# Substitutions in a nanobody against a Wallemia mellicola protein

The target is an inhibitor I9 domain-containing protein from Wallemia mellicola.

Target sequence: MNAEQHERYIVVFKDSASDAEIKNYAQEVESGGGKIVHHYNPDGIMKSFAGHIPQNVYTSLSAQSGQSPIDFIEKDKEMKIQ

Starting nanobody, numbered sequentially along the chain: QVQLQESGGGLVQAGGSLRLSCAASGTIFSILIAGWYRQAPGKEREFVATITLGGRTKYADSVKGRFTISRDNAKNTVYLQMNSLKPEDTAVYYCAVLVFPGDPDGPAEEYWGQGTQVTVSS

The two are predicted to dock like this:
Amino acid sequence: MNAEQHERYIVVFKDSASDAEIKNYAQEVESGGGKIVHHYNPDGIMKSFAGHIPQNVYTSLSAQSGQSPIDFIEKDKEMKIQ
Amino acid sequence: QVQLQESGGGLVQAGGSLRLSCAASGTIFSILIAGWYRQAPGKEREFVATITLGGRTKYADSVKGRFTISRDNAKNTVYLQMNSLKPEDTAVYYCAVLVFPGDPDGPAEEYWGQGTQVTVSS
């Protein structure tokens, strides 16, 4: 696992995903050496979390498409200060 | 530290169109997710639309095909184009954003606007 820098991603879940499922995926990210910067909020804007996700964890999450509660994963692009 | 200003609401006849704007200002590194919600009198606030930094969108079934969310990252502004308006679209519309407020390694924060009234007459 490369600990120097982890890309930041937004992980967005299907409407059918349970709170427990979403929290379990966030724990998988942390267990793999990632860091959550936006924790899932059941009352928030959408079913999602965001964090710095190690490449091997990202690959594992992406490989589950179609069979998991994850809708999509989006790489957080270069940011601008306004 | 972040302020949201909605604009573009008003009174419109059924079948008409309105374009809402939500301008974000303050200490903003990026807007990760932006969305629109609405609340009619006597009802709970409901989801209308969201857009991610990468441009992916979601819509409530009641507005699909009529409303379009978009964003202008250079202006930190989010838009909601509302076409074919119906009396049941009457509500206060709120902009909400999940922002990365400065340090890219710091926590993201949620902000909500004060709302703009949309009234659709029959």

Every structure and outcome here reflects a computed prediction of the interface rather than a laboratory measurement.

## Phe29Thr

Phe29Thr leaves predicted affinity essentially unchanged, so the starting design remains the parent, the best design so far. In the binder's CDR1 loop, phenylalanine rests against the target's Met79 and Ile81. The smaller threonine keeps only Met79, while binder Leu32 gains contact with target Asp76, which may offset the loss.

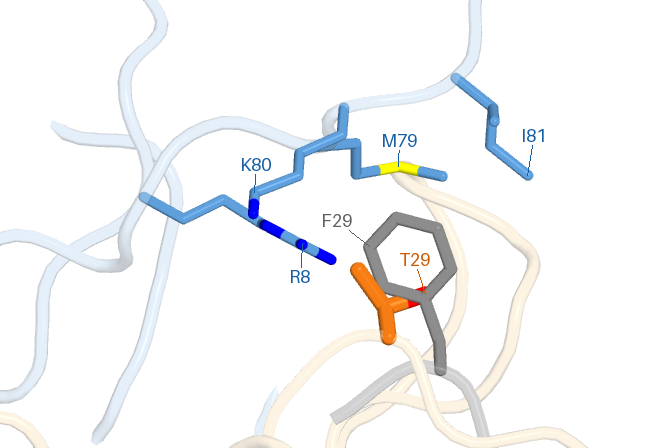
Phe29Thr, with the old side chain gray, the new one orange, and target Arg8, Met79, Lys80 and Ile81 blue. Throughout, dashed lines are the polar contacts of just the one model drawn; the text counts only contacts that most of the models share.

## Pro104Tyr

With Pro104Tyr, predicted affinity is higher, and this candidate becomes the parent. The CDR3 proline only grazes the target's Arg8 and His52. Tyrosine lies against target Gln5 and His52 and hydrogen-bonds to the His6 backbone, while its own backbone bonds to His52. A large ring with a polar tip seems to suit this polar patch, though new CDR1 hydrogen bonds to target Asp76 and Lys77 may also help.

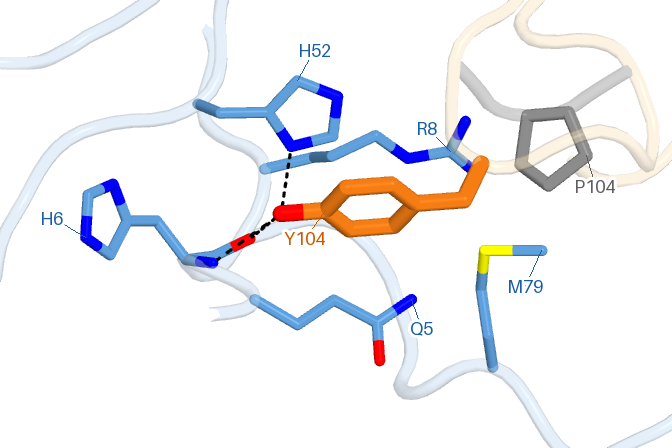
Pro104Tyr beside target Gln5, His6, Arg8 and His52.

## Ile33Leu + Thr52Ser + Leu53Asp

Ile33Leu + Thr52Ser + Leu53Asp lowers predicted affinity and is set aside. Binder Leu33 adds contact with target Ile45. In CDR2, Ser52 keeps the hydrogen bond to target Glu74 but loses threonine's packing, and Asp53 puts a negative charge near target Asp76. Binder Arg56 also loses its salt bridge to Glu74. Any of these changes could contribute.

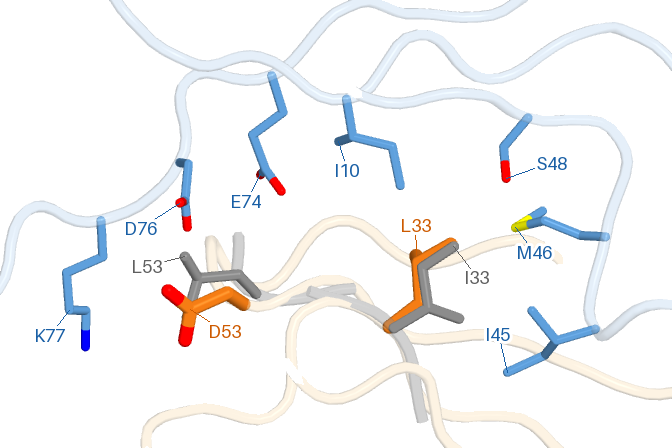
Ile33Leu and Leu53Asp among target Ile10, Ile45, Met46, Asp76 and Lys77.

## Leu53Ile + Phe100Leu + Tyr104Phe

Predicted affinity is lower with Leu53Ile + Phe100Leu + Tyr104Phe, so the parent stays. Binder Ile53 still meets target Asp76, but Leu100 retains only Arg8 of phenylalanine's target partners, losing Val37 and Asp76. Binder Phe104, lacking a hydroxyl, no longer bonds to target His6, and its backbone bond to His52 also goes. Either CDR3 substitution could explain the decline.

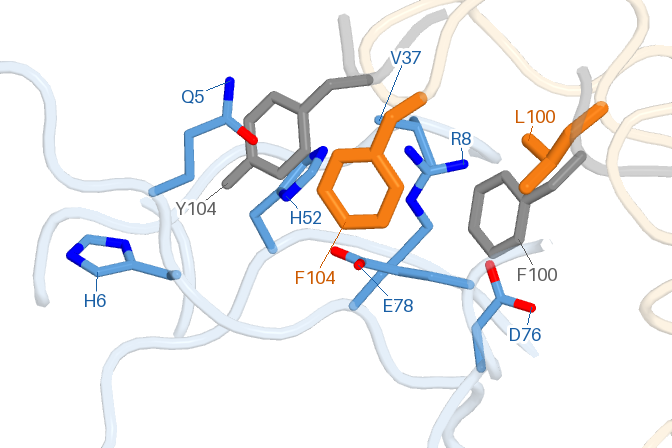
Tyr104Phe and Phe100Leu near target His6, Arg8, Val37, His52 and Asp76.

## Pro101Glu + Tyr104His + Glu110Tyr

Pro101Glu + Tyr104His + Glu110Tyr has lower predicted affinity than the parent and is dropped. Binder Glu101 finds no stable partner, and His104 exchanges tyrosine's contacts for a backbone bond to target Arg8. Binder Tyr110 still touches target Ile45 but lacks glutamate's bond to its backbone. The lost hydrogen bonds are a plausible cost.

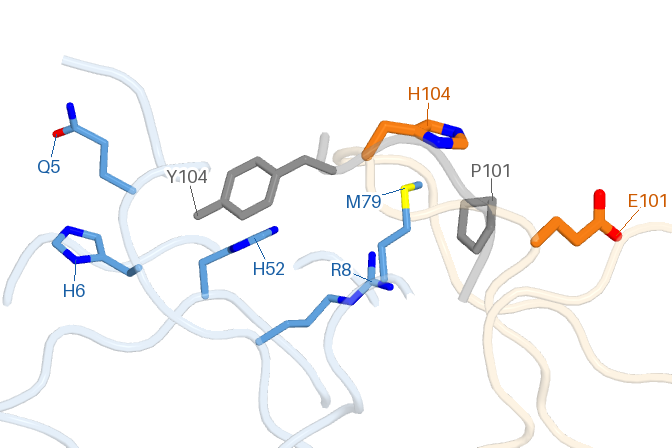
Tyr104His and Pro101Glu with target Gln5, His6, Arg8 and His52.

## Thr52Ser + Pro107Asp

Thr52Ser + Pro107Asp gives higher predicted affinity, and both substitutions carry forward. Here binder Ser52 keeps threonine's contact with target Phe72 and its hydrogen bond to Glu74. Binder Asp107, like the proline, only brushes target Val37. The contacts do not explain the gain or show which substitution supplies it.

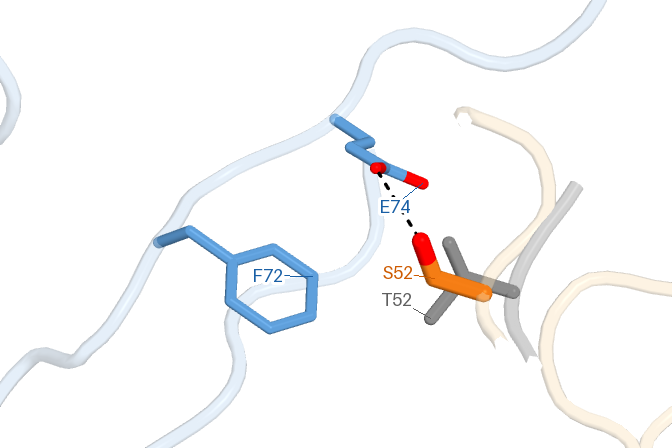
Thr52Ser beside target Phe72 and Glu74.

## Ser30Thr

Ser30Thr lowers predicted affinity, so serine stays. This CDR1 serine hydrogen-bonds to target Asp76 and sits against Lys77, whereas threonine hardly reaches Asp76. Both carry a hydroxyl, but threonine's extra methyl group may keep it from taking the same orientation.

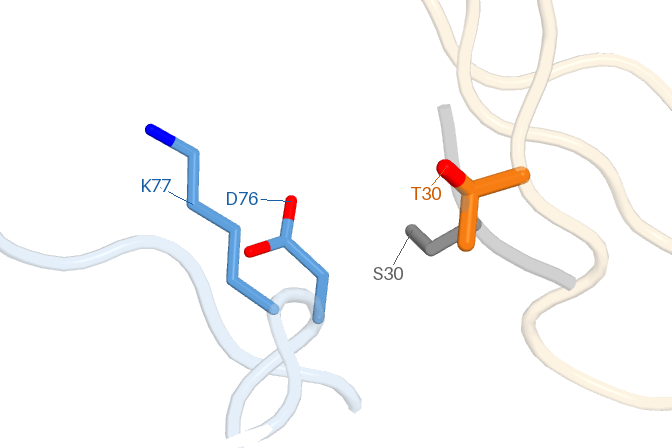
Ser30Thr near target Asp76 and Lys77.

## Leu53Asp + Gly54Leu

For Leu53Asp + Gly54Leu, predicted affinity is lower and the parent stands. Binder Leu54 preserves glycine's backbone bond to target Glu74 and adds packing there. Binder Asp53, however, loses leucine's contact with target Asp76 and its backbone bond to Glu74. In this setting the losses seem to outweigh the addition.

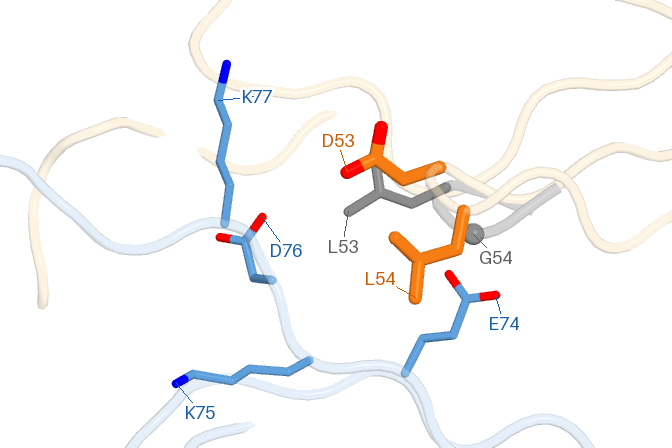
Leu53Asp and Gly54Leu along target Glu74, Lys75, Asp76 and Lys77.

## Leu32Val + Leu53Asp + Gly54Leu

Leu32Val + Leu53Asp + Gly54Leu yields higher predicted affinity, and all three enter the parent. Only Leu32Val separates this candidate from the previous one, so valine makes the difference in this combination. It keeps target Ile10 and gives up Asp76. Binder Phe29 and Ser30 now reach target Glu78, and binder Asp105 forms a salt bridge with target Lys35. The shorter side chain may let the loops settle differently, although binder Asp53 sits near the like charge of Glu78.

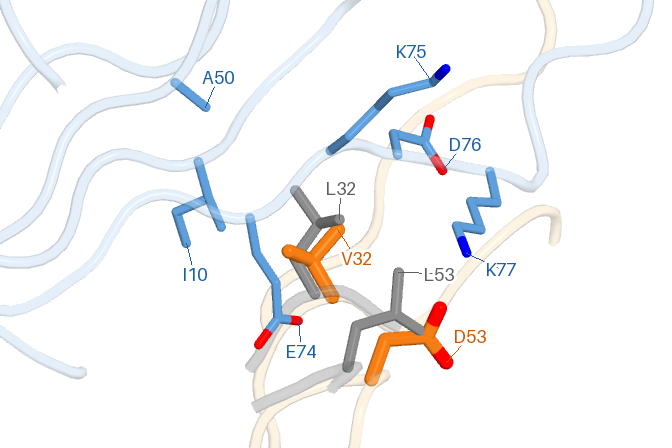
Leu53Asp and Leu32Val with target Ile10, Ala50, Glu74 and Asp76.

## Phe29His + Ser30Met + Phe100His

Predicted affinity is much lower with Phe29His + Ser30Met + Phe100His, which is discarded. Binder His29 loses phenylalanine's hold on target Glu78 and Met79, while binder Met30 moves to target Asp76 and Lys77. Binder His100 hydrogen-bonds to target Arg8 and Asp76 but loses Ala50. The new polar contacts apparently fail to replace the phenylalanines' packing.

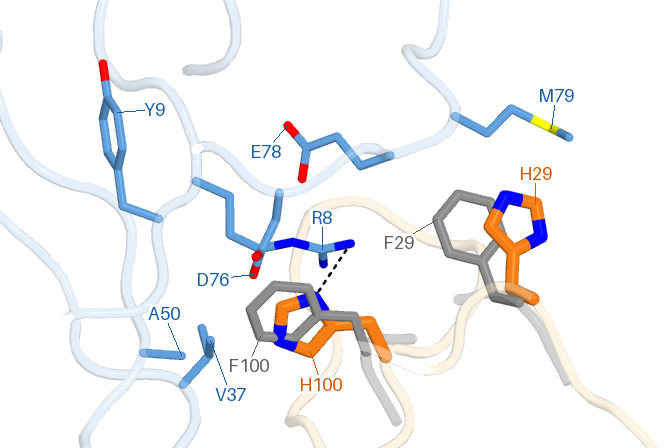
Phe100His and Phe29His among target Arg8, Ala50, Asp76, Glu78 and Met79.

## Ile33Leu

On its own, Ile33Leu gives lower predicted affinity, so isoleucine remains. Leucine keeps target Ile10 and Met46 and even adds Val12. Yet neighboring binder Val32 loses Ile10, binder Phe29 loses target Glu78, and the salt bridge to target Lys35 disappears. Moving the side chain's branch point may disturb the wider fit.

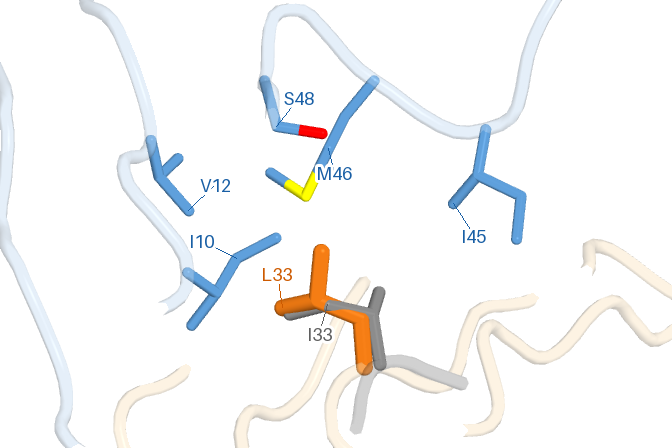
Ile33Leu against target Ile10, Val12, Ile45 and Met46.

## Leu54Pro + Pro101Lys

Leu54Pro + Pro101Lys sharply lowers predicted affinity and is not kept. Proline has no backbone amide hydrogen, which may explain why binder position 54 loses its bond to target Glu74. Binder Lys101 loses the backbone bond to target Arg8 and makes no lasting contact. The nanobody also shifts on the target.

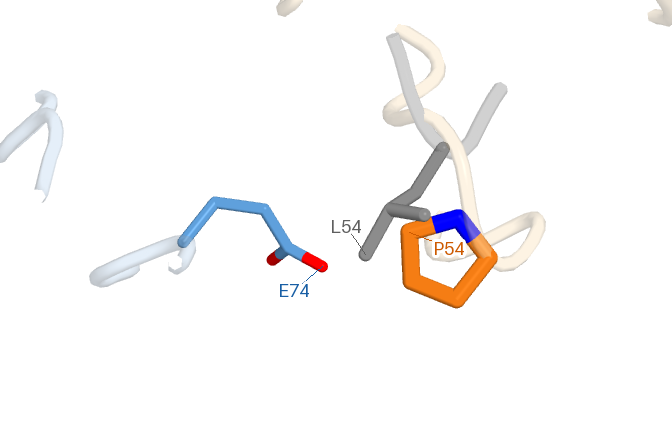
Leu54Pro beside target Glu74.

## Arg56Met + Gly106Glu

With Arg56Met + Gly106Glu, predicted affinity is lower, leaving the parent in place. Binder Met56 still leans on target Phe72 but, being uncharged, cannot replace arginine's salt bridge to Glu74. Binder Glu106 makes only glancing contact, and CDR3 loses hydrogen bonds to target Arg8 and His6. Either substitution could be responsible.

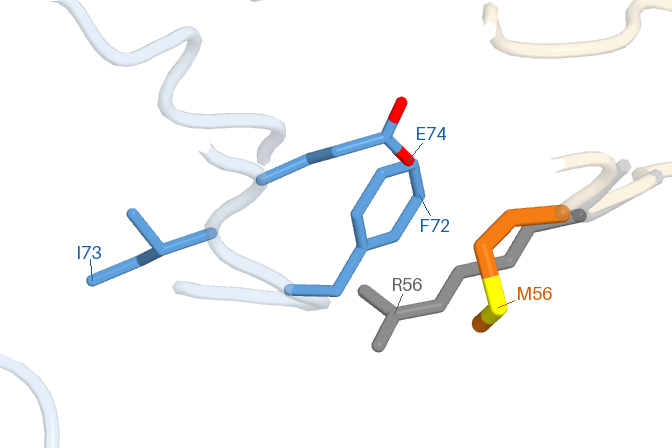
Arg56Met near target Phe72, Ile73 and Glu74.

## Phe29Leu + Phe100Lys + Pro101Asp

Phe29Leu + Phe100Lys + Pro101Asp has far lower predicted affinity and is rejected. The nanobody cannot be placed reliably, so its new contacts are unknown. In the parent, binder Phe100 lies against target Arg8, Ala50 and Asp76. Replacing that ring with a positive charge near Arg8 may be costly, as may disturbing binder Phe29's packing or Pro101's backbone bond.

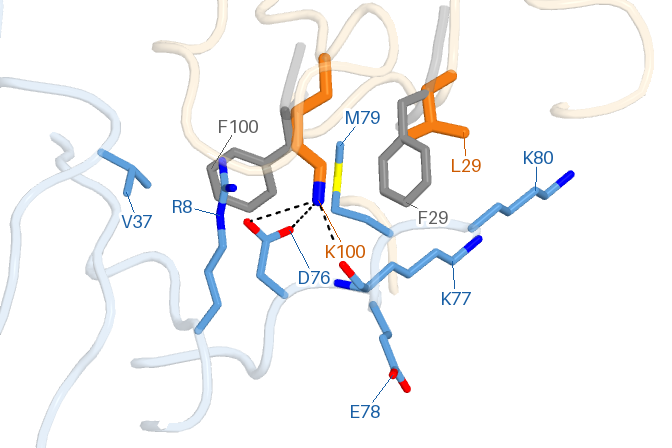
Phe100Lys and Phe29Leu with target Arg8, Asp76, Glu78 and Met79.

## Ser30Asn + Gly102Ile + Ala108Met

Predicted affinity is far lower for Ser30Asn + Gly102Ile + Ala108Met, and the parent is retained. Each new residue gains target partners: Asn30 bonds to Asp76 and Lys77, Ile102 meets Met79 and Lys80, and Met108 adds Ile10 and Ala50. Meanwhile, binder Phe29, Tyr104 and Glu110 each lose some packing. The added bulk may displace them, but the contacts do not clearly explain so large a drop.

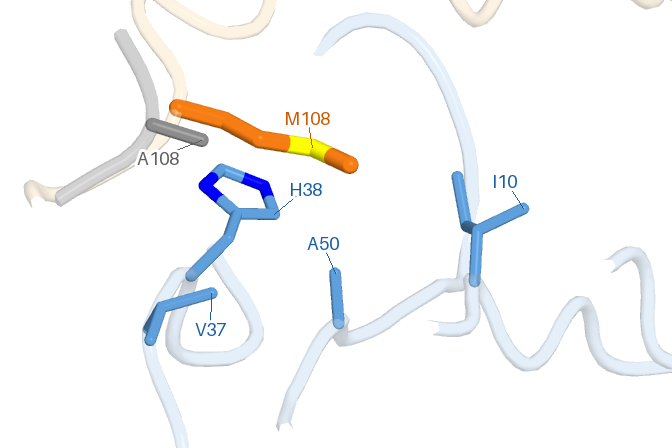
Ala108Met among target Ile10, Val37, His38 and Ala50.

## Leu54Pro + Pro101Lys + Asp107Tyr

Leu54Pro + Pro101Lys + Asp107Tyr leaves predicted affinity much lower than the parent's and is dropped. Binder Tyr107 rests on target Val37, but the backbone bonds to target Glu74 and Arg8 are again missing. The added ring does not appear to make up for the other two substitutions.

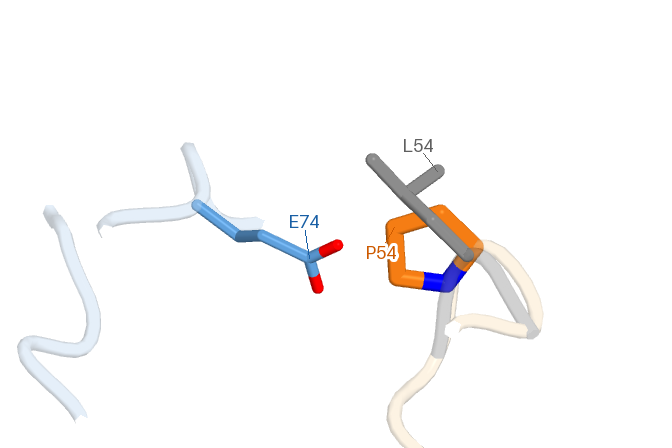
Leu54Pro next to target Glu74.

## The resulting design

The best design comes from the Leu32Val + Leu53Asp + Gly54Leu candidate, which also inherits Thr52Ser, Pro104Tyr and Pro107Asp. Its predicted affinity is much higher than the starting nanobody's, and its interface is modelled with moderate confidence.

Final sequence: QVQLQESGGGLVQAGGSLRLSCAASGTIFSIVIAGWYRQAPGKEREFVATISDLGRTKYADSVKGRFTISRDNAKNTVYLQMNSLKPEDTAVYYCAVLVFPGDYDGDAEEYWGQGTQVTVSS

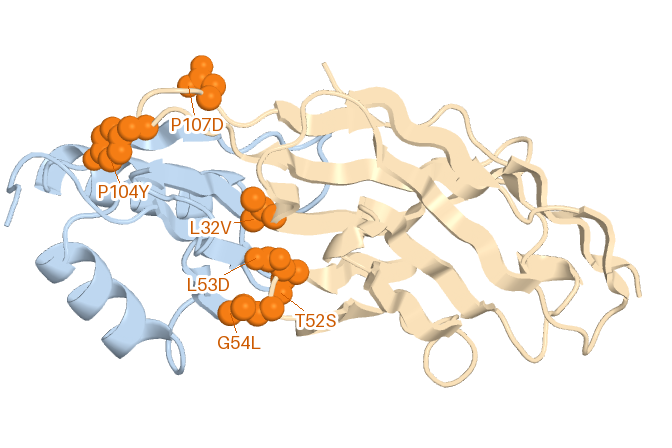
The final complex, with the target pale blue, the binder pale orange, and side chains that differ from the start as orange spheres.

## What this target wants from a binder

In CDR3, the predictions favor tyrosine at 104, packing and hydrogen-bonding around target Gln5, His6 and His52. They also favor keeping binder Phe100 and Pro101 beside target Arg8, though these change only alongside other substitutions. Binder Tyr37 and Glu110 bond to the backbone of target Ile45, and binder Ala108 pairs with the backbone of target Val37.

In CDR1, they favor serine at 30 and the branched hydrophobic residues Val32 and Ile33 against target Ile10, with valine tested only in the company of binder Asp53 and Leu54. In CDR2, the favored arrangement meets target Glu74 with a hydroxyl at 52, a backbone hydrogen bond at 54 and a positive charge at 56.

The predictions disfavor pairing Pro54 with Lys101 in the binder, replacing Phe29 and Phe100 together, and enlarging positions 30, 102 and 108 at once. Extra contacts at a substituted residue need to be weighed against those lost elsewhere in the interface.